Designing a nanobody against a bacterial polymerase beta nucleotidyltransferase domain-containing protein

This site on a bacterial polymerase beta nucleotidyltransferase domain-containing protein confronts a binder with mixed chemistry. A helix exposes greasy side chains, the edge of a strand offers backbone hydrogen bonds, and acidic and basic groups lie close by.

Target sequence: MKRFSAEKEKISPEIMEDLEKIKSILCHYGATKIILYGSLVRGDYKADSDIDMCYEGLPDENYFRAMAECIMNTRKRVSILDFESIKGYLKQRISKEGKLLYEHK

Starting nanobody: EVQLVESGGGLVQPGGSLRLSCAASRFTISDANMYWVRQAPGKGLEWVSEISYDSDTIKYPDSVKGRFTISRDNAKNTLYLQMNSLRPEDTAVYYCAAIDPVPNPDGNYRNYLYRGQGTLVTVSS

Folding the sequences together gives this model.
Amino acid sequence: MKRFSAEKEKISPEIMEDLEKIKSILCHYGATKIILYGSLVRGDYKADSDIDMCYEGLPDENYFRAMAECIMNTRKRVSILDFESIKGYLKQRISKEGKLLYEHK
Amino acid sequence: EVQLVESGGGLVQPGGSLRLSCAASRFTISDANMYWVRQAPGKGLEWVSEISYDSDTIKYPDSVKGRFTISRDNAKNTLYLQMNSLRPEDTAVYYCAAIDPVPNPDGNYRNYLYRGQGTLVTVSS
Repeated sequence: MKRFSAEKEKISPEIMEDLEKIKSILCHYGATKIILYGSLVRGDYKADSDIDMCYEGLPDENYFRAMAECIMNTRKRVSILDFESIKGYLKQRISKEGKLLYEHK
Repeated sequence: EVQLVESGGGLVQPGGSLRLSCAASRFTISDANMYWVRQAPGKGLEWVSEISYDSDTIKYPDSVKGRFTISRDNAKNTLYLQMNSLRPEDTAVYYCAAIDPVPNPDGNYRNYLYRGQGTLVTVSS
């Protein structure tokens, strides 16, 4: 899976600020992987587009705290899913077309 | 555009009560897990209460258990927090928050995160 590049994807500073906050929060609470998908990585996002992302490895006991901090620290409408909960064709598309925001070694 | 608008904050003496409201527009709270979170001046976020979409799960941290009651009125699309026996350490900006699963045609969903602007509660003699 290729790494996310803000410059290549022509991402606004506002979106980048939200992405960095979400990354910092999810990593702090134990996420091992964060993947961007949807319009942000297809290059067809608009001012009213959502930020679509998923994670791996976030411990269940940290879930609510992690989500609360993400909610409080972001300005754009964001969808955050557990990658394990994603099914079917969308899961295949994310695996093929998704961009890594973060991966723990 | 989705909005969550908190109201009911203010200045209250220790031992007093307040009822916070969170009016939602452009999304339906009956489908969402709803939360109250707070942030005291100069401190981190503290989760205060949770109510599941079906109201079967209601949770509180020990710091507010027995004093605070979360509830929802789905007909009014409004979330509430009844705060009793207030203490100075309850002073904070209180935020309504939601995790809203929106189904897609392909059988997956988007798990949207929303919050309001907050309402200030000050508990002081």

All structures and binding outcomes here are computed predictions, not measurements. Numbering is sequential along each chain and follows no antibody scheme. Target residues are always marked as such, and the rest belong to the binder.

At the start, the nanobody's third binding loop, CDR3, runs along target V78 to I80, while Y35 in CDR1, the base of CDR3 and several framework residues cover the helix from target Y63 to M72. Each design is made from the best so far, called the incumbent, and compared with it.

1. Problem: How does I58K+Y109L+Y112P compare with the starting nanobody? Solution: It is predicted to bind far worse and is dropped. In CDR3, Y112 hydrogen-bonds to target D50 and rests against target R77 and S79, whereas Y109 only grazes target L81 and I58 in CDR2 has no lasting contact. The mutant cannot be placed reliably, but proline may both remove useful packing and distort the loop.

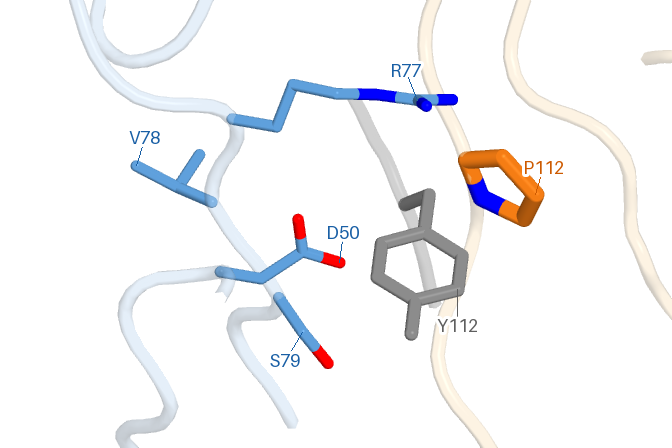
Y112P is shown with the old side chain in gray, the new one in orange, and target D50, R77, V78 and S79 in blue. Only one of the repeated predictions is pictured each time, with dashes for its possible hydrogen bonds; the text goes by what most predictions agree on, which may be fewer bonds.

2. Problem: What happens with P103Y+N108H+Y112I, all in CDR3? Solution: This design is predicted to bind worse, so the incumbent stays. N108 normally hydrogen-bonds to the backbone of target K87 and touches target L90, while P103 has no regular partner. The new contacts are uncertain, and losing either the N108 amide or the Y112 ring could contribute.

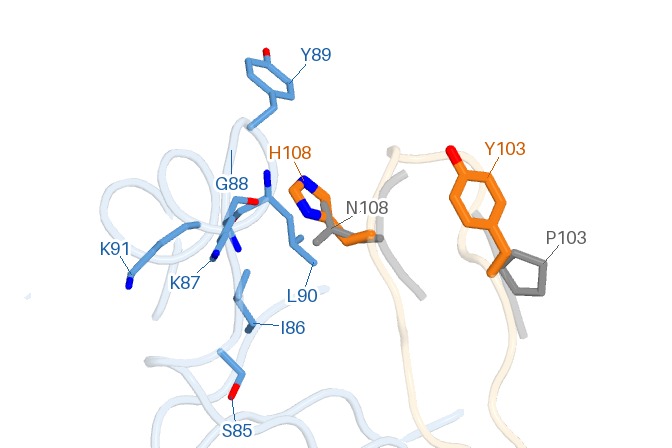
N108H and P103Y appear with the target stretch from S85 to K91.

3. Problem: What does N108W+Y112L do? Solution: The pair is predicted to bind worse and is not kept. A bulky ring replaces the small amide near target K87, and leucine replaces the flat ring beside target R77. Either could fit poorly, though there is no trustworthy model of the complex to tell which.

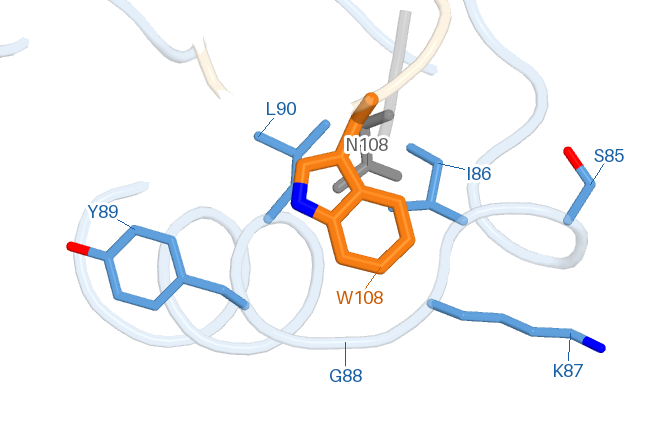
N108W is drawn with target S85 through L90.

4. Problem: How does the nanobody respond to I99D+R110L+N111D? Solution: It is predicted to bind far worse, leaving the incumbent in place. In the original CDR3, I99 contacts target Y63 and M67, R110 forms salt bridges with target D50 and D52, and N111 bonds through its backbone to target S79 and I80. The mutations make the loop much more negative near those target aspartates, but with the binding geometry unresolved, no single cause can be assigned.

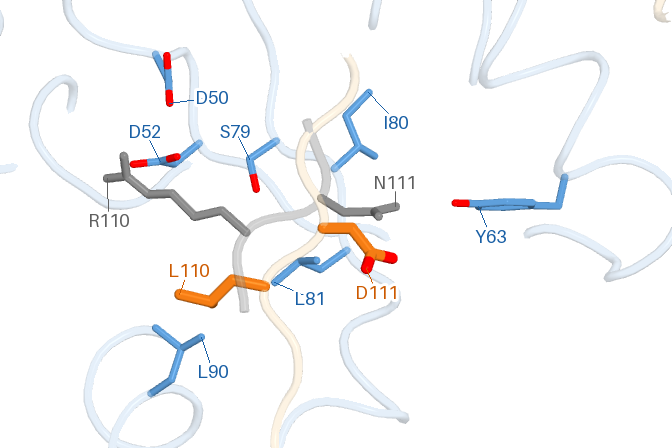
N111D and R110L are shown with target residues including D50, D52, S79, I80 and L81.

5. Problem: What follows from N111Q+Y112G+Y114V? Solution: Predicted binding is worse, and the design is set aside. Both CDR3 tyrosines lie against target R77 in the incumbent, and Y114 also hydrogen-bonds to it. Aromatic rings suit arginine's flat charged group, so removing both may be costly, although the mutant's own contacts are unclear.

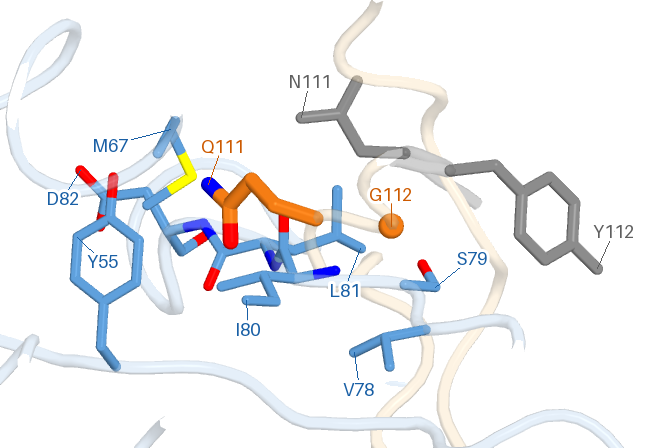
N111Q and Y112G are overlaid on the incumbent's pose, with target residues including V78 through D82.

6. Problem: Where does A97S+Y112R stand against the incumbent? Solution: It is predicted to bind worse and is discarded. A97, at the base of CDR3, touches target I71, a nonpolar neighbor that may disfavor serine. R112 could in principle pair with target D50, but might also repel target R77. No dependable structure settles either point.

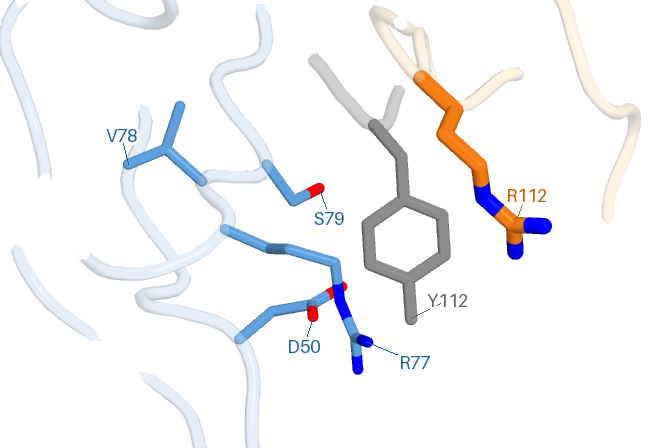
Y112R is pictured with target D50, R77, V78 and S79.

7. Problem: What is the effect of R110E+Y112I? Solution: The incumbent holds, since this design is predicted to bind worse. Glutamate puts a negative charge where arginine pairs with target D50 and D52, and position 112 again loses its ring. Repulsion and poorer packing are both plausible, but the new arrangement is uncertain.

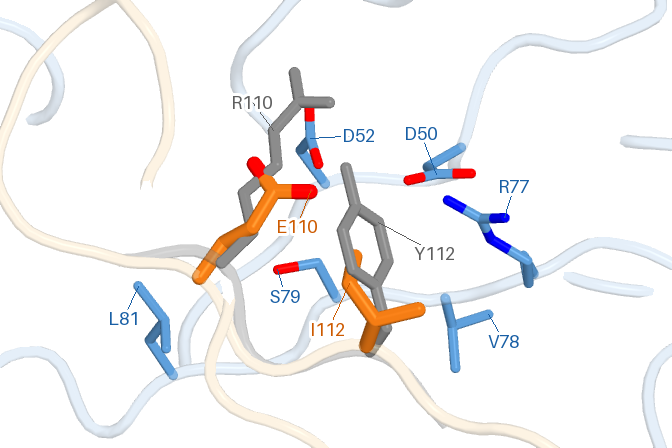
R110E and Y112I appear with target D50, D52, R77, V78, S79 and L81.

8. Problem: How does R110Y+L113D fare? Solution: It is predicted to bind far worse and goes no further. L113 in CDR3 nestles against target I71 and I80 while its backbone pairs with target V78. Burying a carboxylate there would probably be expensive. This remains an inference, because R110 changes too and no clear binding mode emerges.

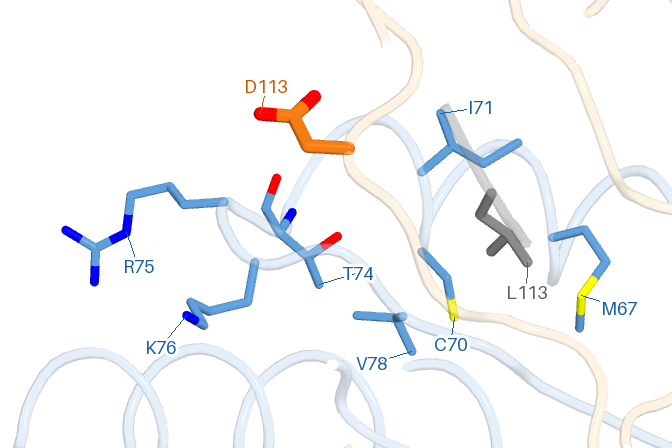
L113D is overlaid on the incumbent's pose, with target residues including M67, C70, I71 and V78.

9. Problem: What comes of T57P+R110E+Y112K? Solution: Binding is predicted to be worse, so the starting design remains the incumbent. T57 in CDR2 has no consistent contact to lose. The other mutations bring an acid toward target D50 and D52 and a base toward target R77. Like charges may repel, though the mutant's position is too uncertain to confirm it.

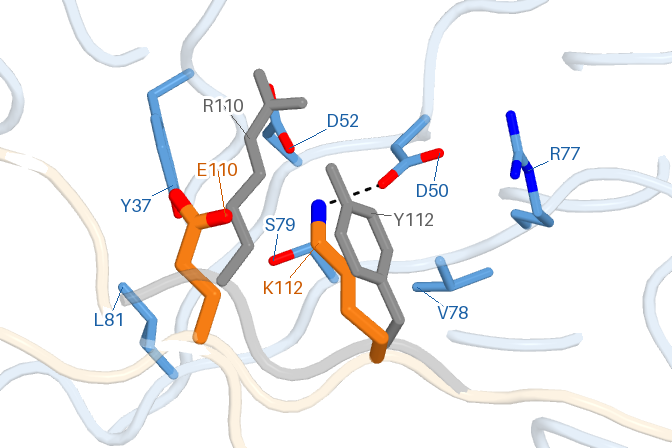
R110E and Y112K are drawn with target residues including D50, D52, R77 and S79.

10. Problem: How does I99E+P103L+R110S compare? Solution: It is predicted to bind far better and becomes the incumbent. E99 keeps the packing against target Y63 and M67 and adds a hydrogen bond to that tyrosine. S110 gives up the salt bridges and only brushes target S79 and L81, while L103 makes no lasting contact. In CDR1, N33 now meets target F64, and Y35 reaches target A68 and I71. Meanwhile, L45 leaves target E69, and R115 loses its bond to the backbone of target I71. A closer fit on the helix may outweigh these losses, but the credit belongs to the three mutations as a set.

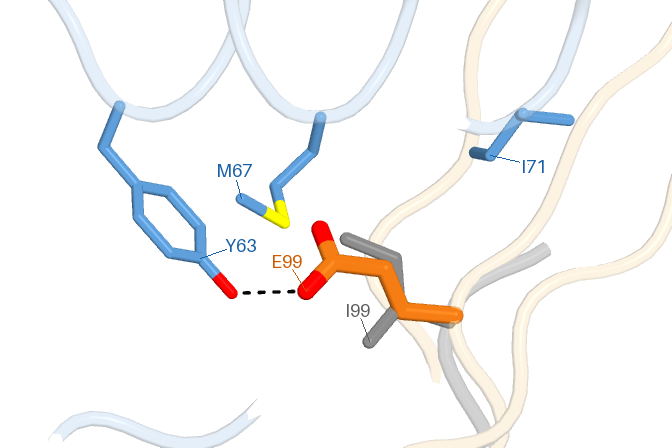
I99E is shown with target Y63, M67 and I71.

11. Problem: What does Y35A+Y112F+Y114F do to this incumbent? Solution: The result is predicted to bind far worse and is rejected. Alanine is too small to replace Y35 across target F64, A68 and I71, and F114 lacks a hydroxyl to offer target R77. F112 still has a ring. Uncovering the helix is a plausible cause, but it is not tested alone, and the complex is poorly defined.

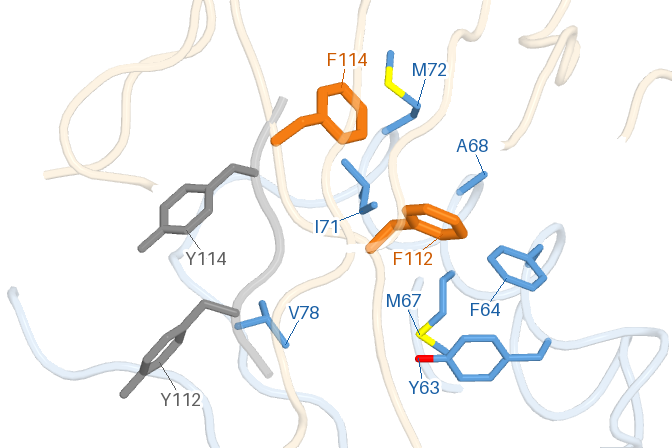
Y112F and Y114F are overlaid on the incumbent's pose, with target residues including F64, A68, I71 and V78.

12. Problem: What is expected of N108Y+Y109V+Y112V? Solution: It is predicted to bind far worse, and the incumbent is unchanged. The amide that bonds to target K87 disappears, and a short, branched valine replaces the ring spanning target D50, R77 and S79. Y109 has little contact to lose. With no reliable placement, weaker CDR3 packing is only a possible explanation.

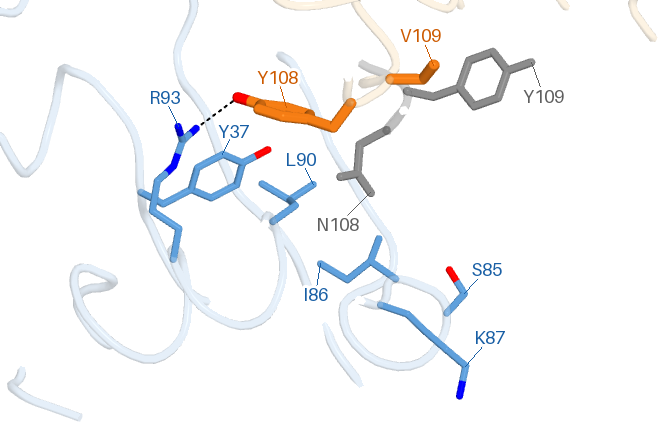
N108Y and Y109V appear with target residues including K87, L90 and R93.

13. Problem: How does Y53H+D56S, in CDR2, turn out? Solution: This design is predicted to bind better, and both mutations carry forward. Neither position holds a contact with the target before or after, and elsewhere Y112 stops touching target D50. The contacts do not explain the gain.

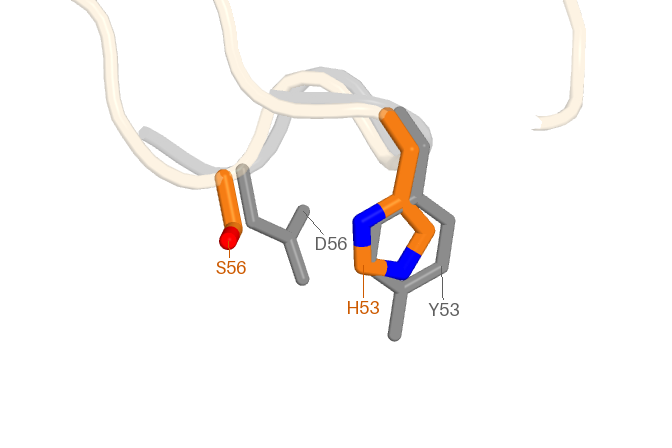
Y53H and D56S are shown with no target residue near enough to draw.

14. Problem: What happens when E99I+L103P+S110R restores three starting residues? Solution: Predicted binding is far worse, so the reversal is not adopted. R110 regains its salt bridges with target D50 and D52, and I99 still touches target Y63 and M67. However, the hydrogen bond to target Y63 is gone, and Y35 withdraws from target A68 and I71. As in design 10, the fit on the helix appears to matter more than these salt bridges, which must compete with water.

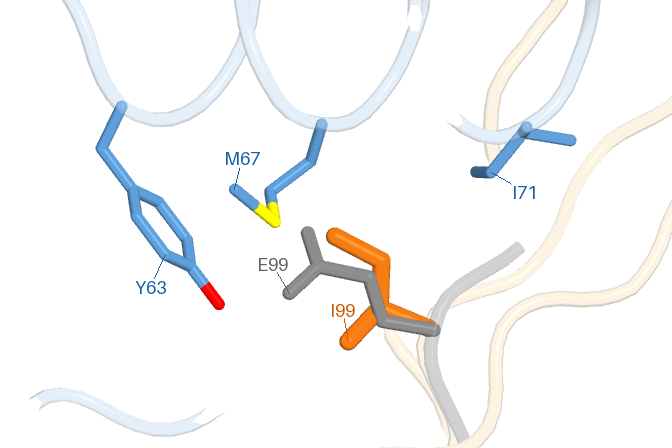
E99I is pictured with target Y63, M67 and I71.

15. Problem: What difference does N108T+Y112F make? Solution: It is predicted to bind about as well, and the incumbent stays. T108 still touches target L90 but loses the bond to target K87. F112 lies against target D50 as well as target R77 and S79, and D106 gains a salt bridge with target R93. The N108 amide and Y112 hydroxyl seem dispensable here, though gains may be masking losses.

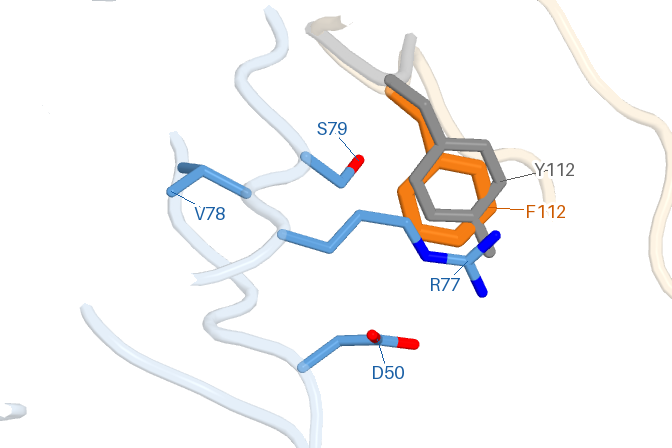
Y112F is drawn with target D50, R77, V78 and S79.

16. Problem: How does N108L+N111G+Y112S perform? Solution: It is predicted to bind far worse and is dropped. N111 hydrogen-bonds to target S79 and I80 and leans on target L81. Glycine may loosen this segment, while serine cannot cover the surface that Y112 does and leucine lacks the N108 amide. The resulting contacts cannot be modelled with confidence.

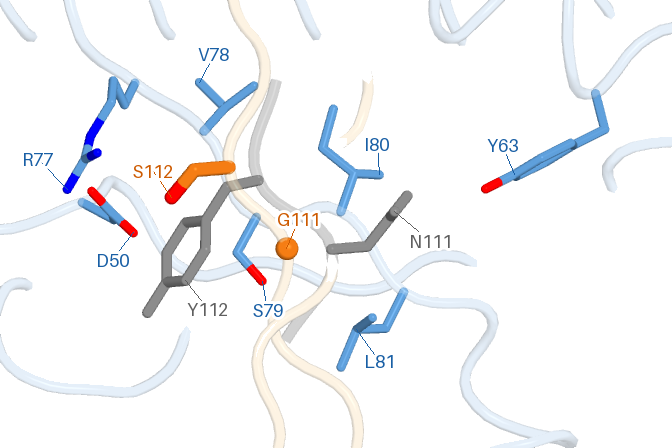
N111G and Y112S appear with target D50, Y63 and R77 through L81.

17. Problem: What results from A32S+K59N+Y112W? Solution: The design is predicted to bind better and takes over as incumbent. W112 keeps target R77 and S79 covered and extends to target D50 and V78, while T57 gains contact with target F64. Positions 32 in CDR1 and 59 in CDR2 have no persistent partner before or after. The broader ring is a reasonable explanation, although indirect help from the other mutations cannot be excluded.

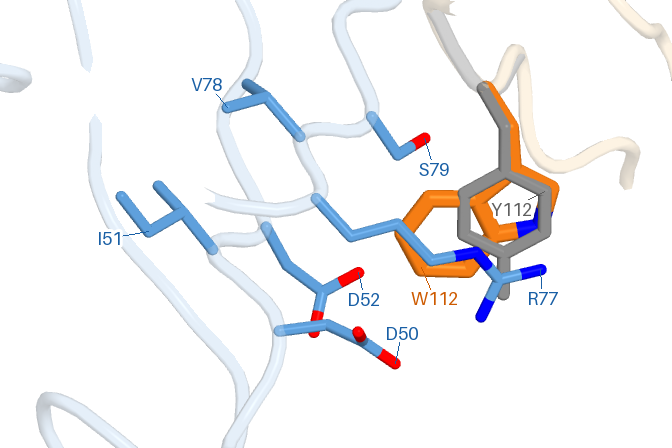
Y112W is shown with target D50 through D52 and R77 through S79.

18. Problem: Where does E50W+N111I+W112L stand? Solution: It is predicted to bind far worse and is not kept. W50 in CDR2 still touches target F64 but forfeits the salt bridge from E50 to target R65. I111 retains its contacts with target S79 and L81 but loses hydrogen bonding to target I80, and L112 merely skims the surface that tryptophan covers. T57 also leaves target F64, and E99 leaves target M67, suggesting a looser fit on both helix and strand.

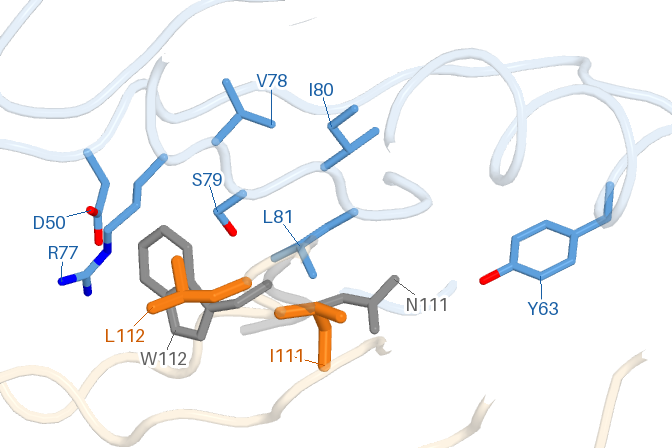
N111I and W112L are pictured with target D50, Y63 and R77 through L81.

The best overall is design 17, which carries A32S+Y53H+D56S+K59N+I99E+P103L+R110S+Y112W. It is predicted to bind far better than the starting nanobody, and its interface is modelled with confidence.

Final sequence: EVQLVESGGGLVQPGGSLRLSCAASRFTISDSNMYWVRQAPGKGLEWVSEISHDSSTINYPDSVKGRFTISRDNAKNTLYLQMNSLRPEDTAVYYCAAEDPVLNPDGNYSNWLYRGQGTLVTVSS

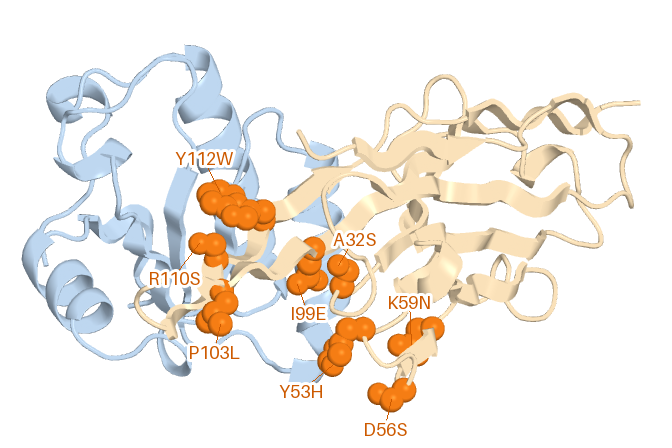
The whole final complex has the target in pale blue and the binder in pale orange, with side chains that differ from the start as orange spheres.

On the target helix, the predictions favor broad packing with well-placed polar partners. Aromatic Y35 covers target F64, A68 and I71, small A97 sits against target I71, and framework residues V37, L45, Y95 and R115 surround target M72. Acidic E50 pairs with target R65, and E99 hydrogen-bonds to target Y63. Together with L103 and a small S110, that E99 is preferred over the starting trio, even at the price of salt bridges to target D50 and D52.

Along the target strand, the predictions favor backbone pairing through N111 and L113, a hydrophobic side chain at 113, and aromatic rings at 112 and 114 beside target R77. Tryptophan occupies 112 in the best design, and a small polar residue, asparagine or threonine, serves at 108. They disfavor designs that put a nonaromatic residue at 112, replace N111 or Y114, shrink Y35 or place an acid at 113, although each of these changes is tested only alongside others.